# Designing an antibody Fv against the copper chaperone CopZ

The starting design is an antibody Fv whose heavy chain lies mainly against a helix of CopZ from Cytophagales, while its light chain covers neighbouring strands. All structures and binding effects here are computed, not measured.

Target: MLMELLKFKTNLTSEENVATVTPMLDKKENISQWNVDTDDADHILSITGNDVDPQQVENLLQEAGFSAELLQVIGMGGSDL

Starting design: VH: QVQLQESGPGLVKPSETLSLTCTVSGFPVSESKWHWVRQAPGKGLEWLGVIDYDGDTTYNTPFTSRLTISVDTSKNQFSLKLSSVTAADTAVYYCAREYQGYFDHWGQGTLVTVSS VL: EIVLTQSPDFQSVTPKEKVTITCRASQSLAKFLHWYQQKPDQSPKLLIKHASTLNSGIPSRFSGSGSGTDFTLTINSLEAEDAATYYCQQESKGRSTFGQGTKLEIK

Modelled complex:
Amino acid sequence: MLMELLKFKTNLTSEENVATVTPMLDKKENISQWNVDTDDADHILSITGNDVDPQQVENLLQEAGFSAELLQVIGMGGSDL
Amino acid sequence: QVQLQESGPGLVKPSETLSLTCTVSGFPVSESKWHWVRQAPGKGLEWLGVIDYDGDTTYNTPFTSRLTISVDTSKNQFSLKLSSVTAADTAVYYCAREYQGYFDHWGQGTLVTVSS
Amino acid sequence: EIVLTQSPDFQSVTPKEKVTITCRASQSLAKFLHWYQQKPDQSPKLLIKHASTLNSGIPSRFSGSGSGTDFTLTINSLEAEDAATYYCQQESKGRSTFGQGTKLEIK
């Protein structure tokens, strides 16, 4: 399985905003790690995982009242999980 | 502002259950993920497990049969029980709060000695 | 299980020198690796988060670099107070692991 790093621009501007989306992201079984840089001007959400569908992430944030725009998908090369 | 404090007996007999509590102040225990980490004397840090905001737990593999982590929201505490202890379980036990994969707050640690 | 292997296990160091400590992961972590400092009889203290972001209040002589499987903690111009044990840590799918630690002592 190929691991990928996905980066999204978001409007998650605070720790409270991140807390709102945290259960939804933590429950995605194909997401291995994620973080939000709330101090960055673009509030980048970074996600690693296998076969992560960017549209599903965008939908997740929208359902919570936020937005996400895919900026980049980077292959990470294979290794055991 | 957020503070964590471990408490519990410092001496536990072999084969008995080690029981510790972490008291959280300055943050609701129901709104984060909480970890237990231990460190045997002279050794490195060993992750034990985590409880999340839904009460779901994940335990480090060697401990799955002996470890229970639980939360008490009314006291703003979370707890560790480790059954059937041996001398190998002698360690300083830390509680910690997770934020985005790293531990941003730690308790001071409490030494638990397993001895007859 | 993701294994983190630190190098060296121990290093005797001289003040004002540059010190590097490495952490190698058994699987790619992208930038999801963190560094802690632990002084004797103290709790670990977060130094670096997400490979290279300095935690608030940490002196700028500390820095982190790397991504994927190879990560480095650097102390530029070591101070005596930096004598401590350093750990790398990662979390993936709710499971955390630590490296075995690197102890720095002052010569």

H: and L: mark the binder's heavy and light chains, each numbered sequentially; target residues have no prefix. Each variant is made from, and compared with, the best design so far.

## H:Y53L + L:H50Q + L:S92Q

H:Y53 touches T22 and P23 and hydrogen-bonds to D26, L:H50 meets N35, and L:S92 meets Q33. Does replacing them undermine the design?

Yes, predicted binding weakens. H:L53 loses D26, while L:Q50 keeps N35 and L:Q92 adds S32. The missing tyrosine hydroxyl may contribute.

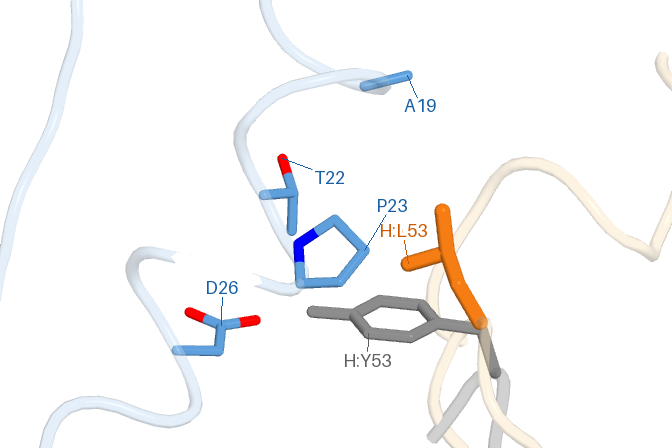
H:Y53L, old side chain gray and new orange, with target residues A19, T22, P23 and D26 in blue. Dashes in these pictures mark polar contacts in a single prediction; the discussion ignores those that don't recur across predictions.

## H:K33N

H:K33 forms a salt bridge with D26. Is asparagine likely to hurt?

Yes, the predicted harm is large. H:N33 hydrogen-bonds to D26, but the pose shifts and H:Y53 loses its own bond there. The positive charge probably anchors this region.

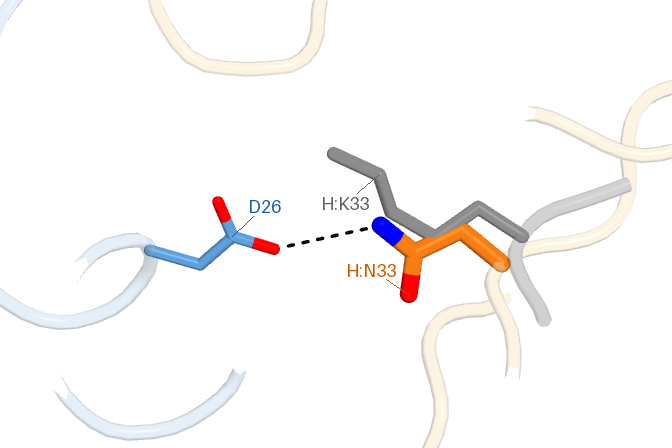
H:K33N beside D26.

## L:L29G + L:F32K + L:S92G

L:L29 grazes Q33 and M76, L:F32 covers Q33, W34, N35, S46 and T48, and L:S92 touches Q33. Would this variant bind worse or better?

Far worse, by prediction. No reliable pose emerges, so blaming the lost ring or the flexible glycines remains guesswork.

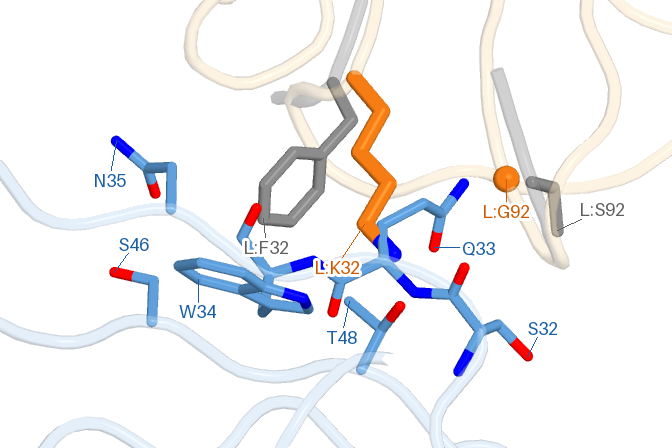
L:F32K + L:S92G laid onto the earlier pose, near S32 to N35, S46 and T48.

## L:E91Q

L:E91 only brushes S32 and Q33. Does glutamine favour or disfavour binding?

It favours predicted binding and is carried forward. The contacts are unchanged and do not explain why.

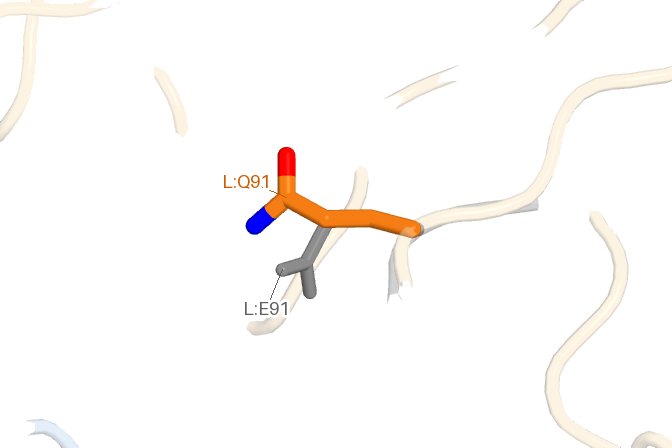
L:E91Q, with no target residue close enough to draw.

## H:Q100N + H:G101Q

H:Q100 touches W34 and N35 and bonds to the V36 backbone; H:G101 has no steady contact. Does this pair hurt binding?

No, predicted binding is essentially unchanged, and the variant is set aside. H:N100 keeps the backbone bond, while H:Q101 bonds to D26 and touches W34. H:E98 now nears D26, so repulsion may offset these gains.

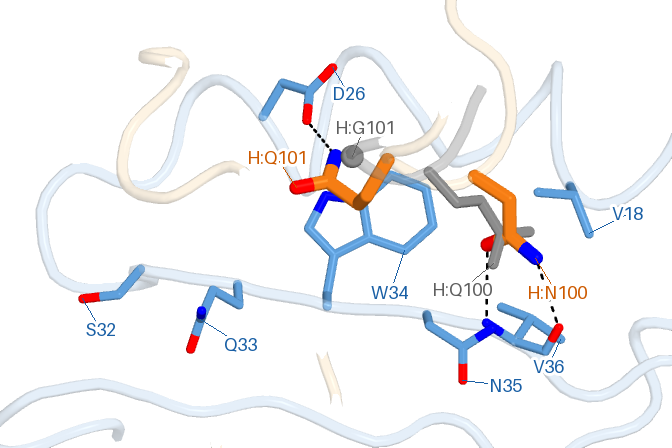
H:Q100N + H:G101Q near D26, W34, N35 and V36.

## L:A30F

L:A30 rests against M76. Gain, loss or no change from phenylalanine?

A predicted loss. The ring trades M76 for L5, apparently a poor exchange in this setting.

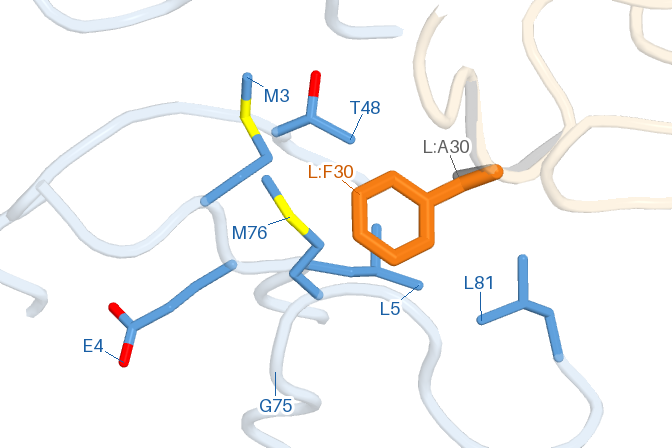
L:A30F near M3, L5, T48 and M76.

## H:D56A + L:F32W + L:S92D

H:D56 pairs with K27, L:F32 spans the strands, and L:S92 touches Q33. Do these substitutions undermine the interface?

Yes, severely in the prediction. L:W32 adds a hydrogen bond to T48, but L:D92 scarcely reaches Q33, and the salt bridges from H:D56, H:D52 and H:K33 vanish. Weaker charge pairing along the helix is a plausible cause.

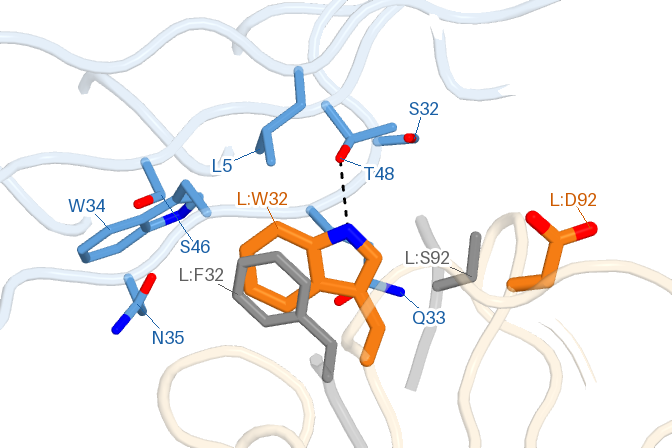
L:F32W + L:S92D near Q33, W34, N35 and T48.

## H:G101Q + L:A30F

H:G101 lacks a steady partner, and L:A30 touches M76. Is enlarging both likely to hurt?

Yes, modelled binding falls. H:Q101 meets Q33 and bonds to the W34 backbone, and L:F30 touches L5 and M76. Like charges approaching at H:E98 and D26 may cost something, but the contacts give no clear explanation.

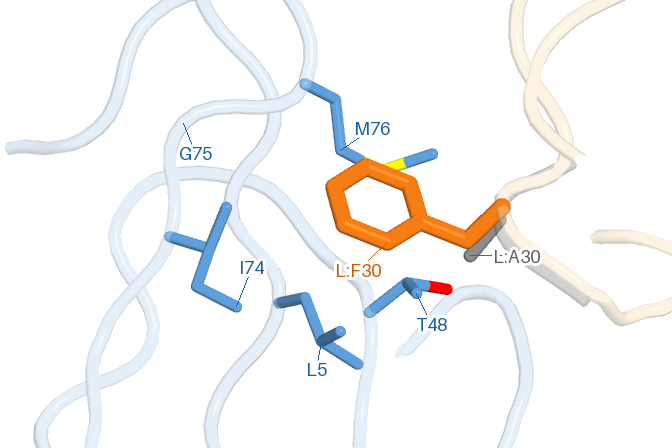
L:A30F near L5, T48 and M76.

## H:Y102R + L:A30F + L:S92F

H:Y102 has no steady contact, L:A30 touches M76, and L:S92 touches Q33. Would this combination bind worse or better?

Better, by prediction, and all three are carried forward. H:R102 hydrogen-bonds to N35, L:F30 meets M3, L5 and T48, and L:F92 covers M3, S32 and Q33, although H:D56 loses K27. Since L:A30F alone fares worse, its companions seem to matter, perhaps through the new bond or a shared hydrophobic patch around M3.

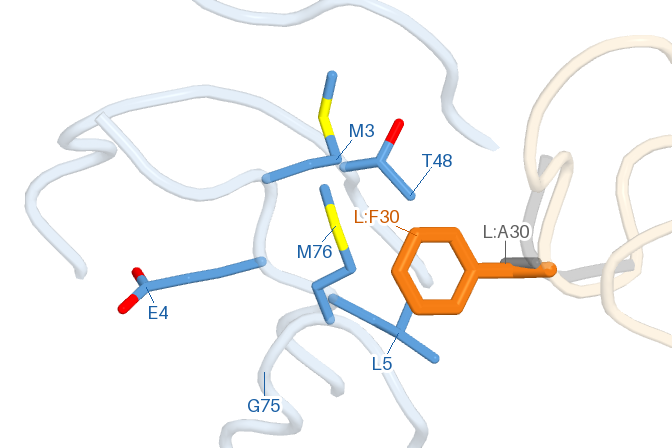
L:A30F near M3, L5 and T48.

## L:F32N + L:F92T

L:F32 spans the strands, now including L5, and L:F92 covers M3, S32 and Q33. Do small polar replacements favour or disfavour binding?

They strongly disfavour predicted binding. Both hydrogen-bond to Q33 but lose their other partners, suggesting that such bonds cannot replace broad aromatic contact.

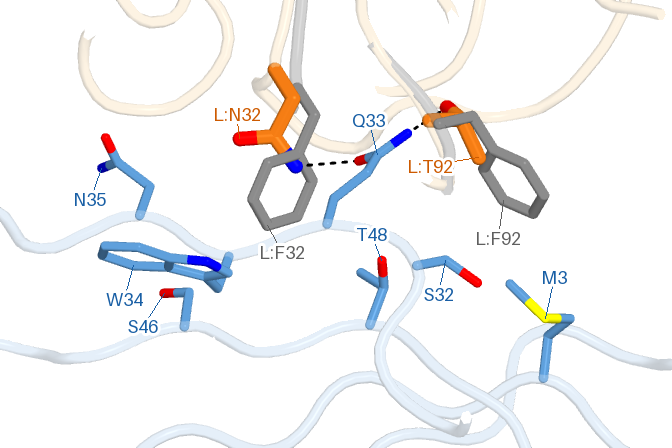
L:F32N + L:F92T near M3, Q33, W34 and T48.

## H:Q100N + L:F30V + L:F92M

H:Q100 touches V18, W34 and V36; L:F30 meets M3, L5 and T48; L:F92 meets M3, S32 and Q33. Does this variant hurt binding?

No, computed binding holds level, and the variant is not kept. H:N100 retains the V36 bond, L:V30 touches L5 and M76, and L:M92 keeps S32 and Q33. Other hydrophobic side chains seem adequate, perhaps helped by a new salt bridge from H:R97 to E15.

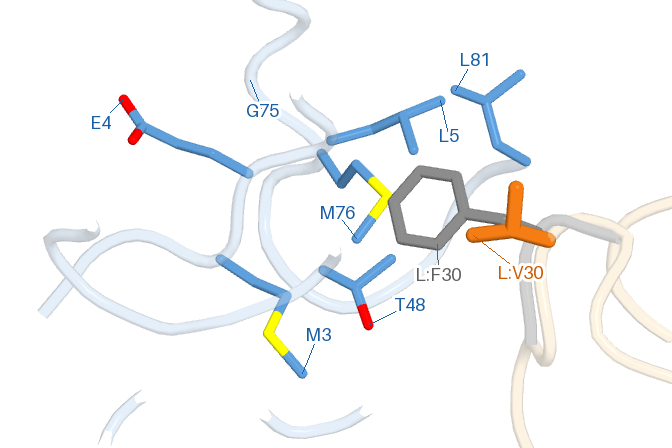
L:F30V near M3, L5 and M76.

## H:Y99K + L:F30W + L:H50N

H:Y99 lies against E15 and V18, L:F30 against M3, L5 and T48, and L:H50 against N35. Gain, loss or no change?

No appreciable predicted change, so nothing is kept. H:K99 pairs with E15, L:W30 meets L5, K7 and S46, and L:N50 bonds to N35. New polar contacts may simply balance lost packing.

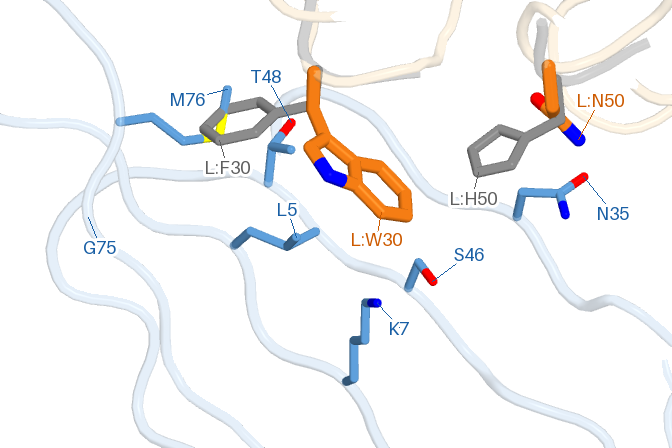
L:F30W + L:H50N near L5, K7, N35 and S46.

## H:Y99R

H:Y99 touches E15 and V18. Does arginine undermine the design?

No, it keeps pace in the prediction, without being adopted. H:R99 only skims E15 and A19, suggesting that the ring is dispensable.

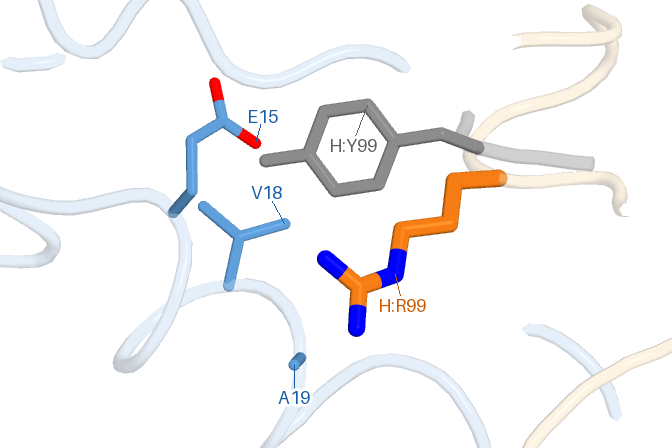
H:Y99R near E15, V18 and A19.

## H:R102E + L:F92V

H:R102 bonds to N35, and L:F92 covers M3, S32 and Q33. Is changing both likely to hurt?

Yes, weaker binding is expected. H:E102 has no steady partner, and L:V92 reaches only Q33. Either loss could be responsible.

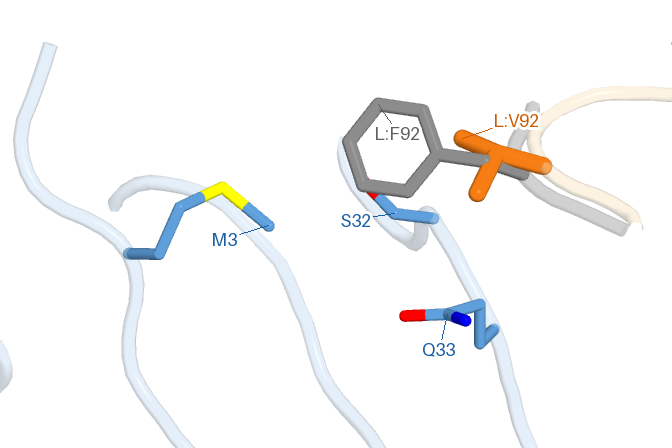
L:F92V near M3, S32 and Q33.

## H:R102I + L:L29F

H:R102 bonds to N35, while L:L29 grazes Q33. Would these replacements bind worse or better?

Worse, as modelled. H:I102 loses N35, and L:F29 only brushes Q33 and M76. Both variants that remove the arginine suffer, hinting that its bond matters, though neither isolates it.

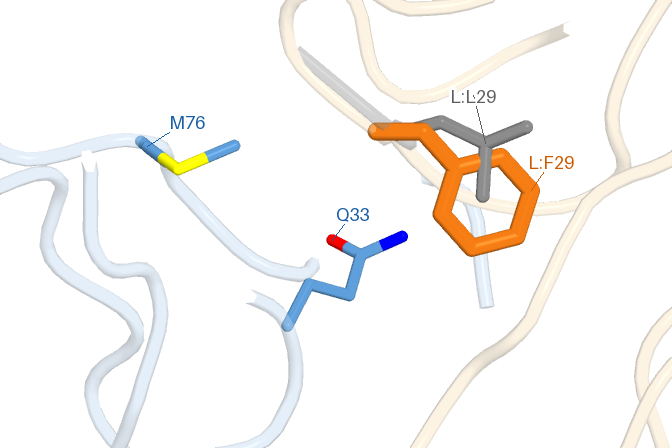
L:L29F near Q33 and M76.

## H:Q100N + H:G101Q

H:Q100 now touches V18, W34 and V36, bonding to the latter's backbone; H:G101 still lacks a partner. Does this pair favour or disfavour binding here?

It favours predicted binding and is carried forward. H:N100 keeps V18 and the backbone bond, while H:Q101 bonds to D26 and touches W34. H:E98 already sits near D26, so the previously neutral pair may now add contacts without adding that repulsion.

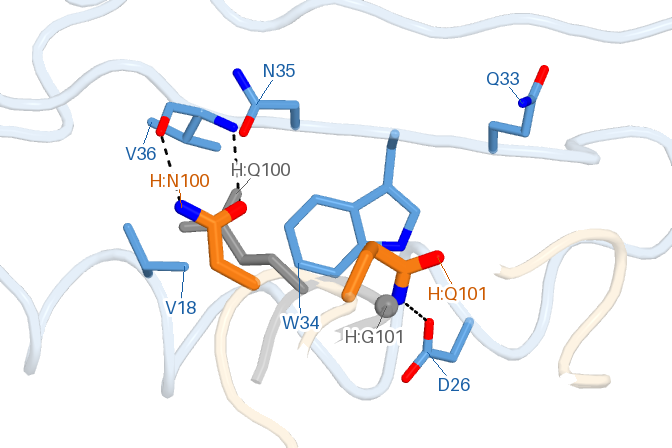
H:Q100N + H:G101Q near V18, D26, W34 and V36.

## H:N100L + L:S28L

H:N100 touches V18 and bonds to the V36 backbone, and L:S28 meets M76. Do leucines hurt binding?

No, predicted binding is much the same, and they are not kept. L:L28 retains M76, and H:Q101 moves its bond from D26 to the W34 backbone. H:L100 lies against V18, W34 and V36, possibly compensating for its lost hydrogen bond.

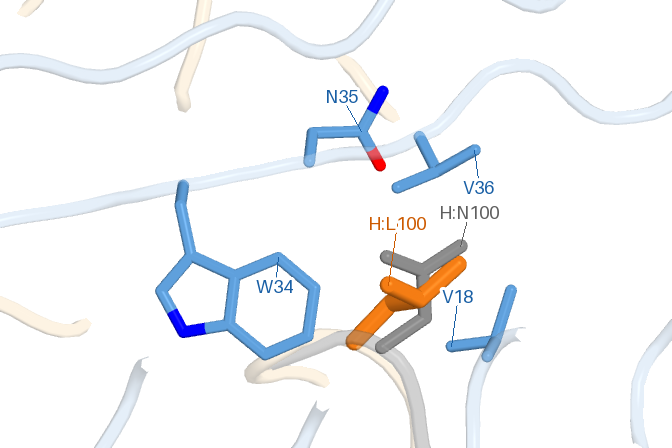
H:N100L near V18, W34 and V36.

## L:L29Q

L:L29 scarcely reaches Q33. Gain, loss or no change from glutamine?

Essentially no predicted change, so leucine stays. L:Q29 and the L:Q91 backbone bond to Q33, perhaps only repaying the cost of displacing water.

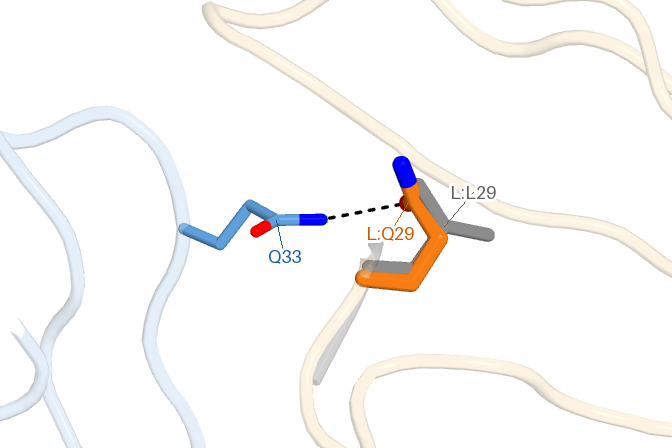
L:L29Q beside Q33.

## What does CopZ want from a binder?

The best design overall carries H:Q100N + H:G101Q + H:Y102R + L:A30F + L:E91Q + L:S92F and is predicted to bind far better than the start.

Final design: VH: QVQLQESGPGLVKPSETLSLTCTVSGFPVSESKWHWVRQAPGKGLEWLGVIDYDGDTTYNTPFTSRLTISVDTSKNQFSLKLSSVTAADTAVYYCAREYNQRFDHWGQGTLVTVSS VL: EIVLTQSPDFQSVTPKEKVTITCRASQSLFKFLHWYQQKPDQSPKLLIKHASTLNSGIPSRFSGSGSGTDFTLTINSLEAEDAATYYCQQQFKGRSTFGQGTKLEIK

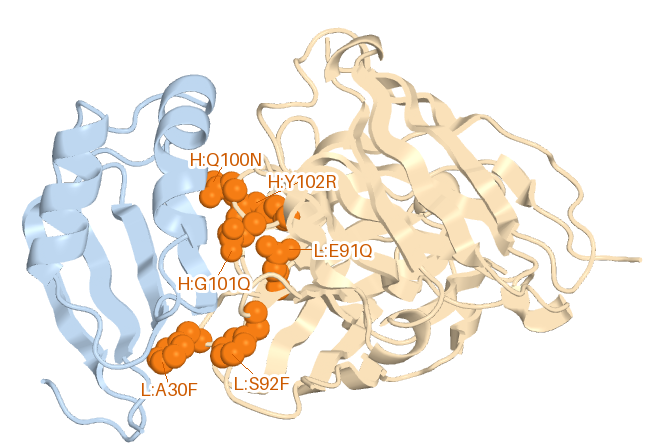
The final complex, target pale blue and binder pale orange, with substituted side chains as orange spheres.

Along the helix, the predictions favour complementary charge and hydrogen bonding around D26: lysine at H:33, tyrosine at H:53 and, in a suitable background, glutamine at H:101 alongside H:N100. Acidic H:D54 pairs with K27.

Across the strands, they favour phenylalanine at L:32, a sizeable hydrophobic side chain at L:92, and arginine at H:102 reaching N35, though this evidence comes from combined substitutions. At L:91, neutral glutamine is favoured over glutamate. The value of bulk at L:30 depends on context, while H:99 and H:100 tolerate varied chemistry.

The predictions argue against removing the charge at H:33, giving up several helix salt bridges together, or swapping the rings at L:32 and L:92 for small polar groups. Extra hydrogen bonds alone do not ensure a predicted gain.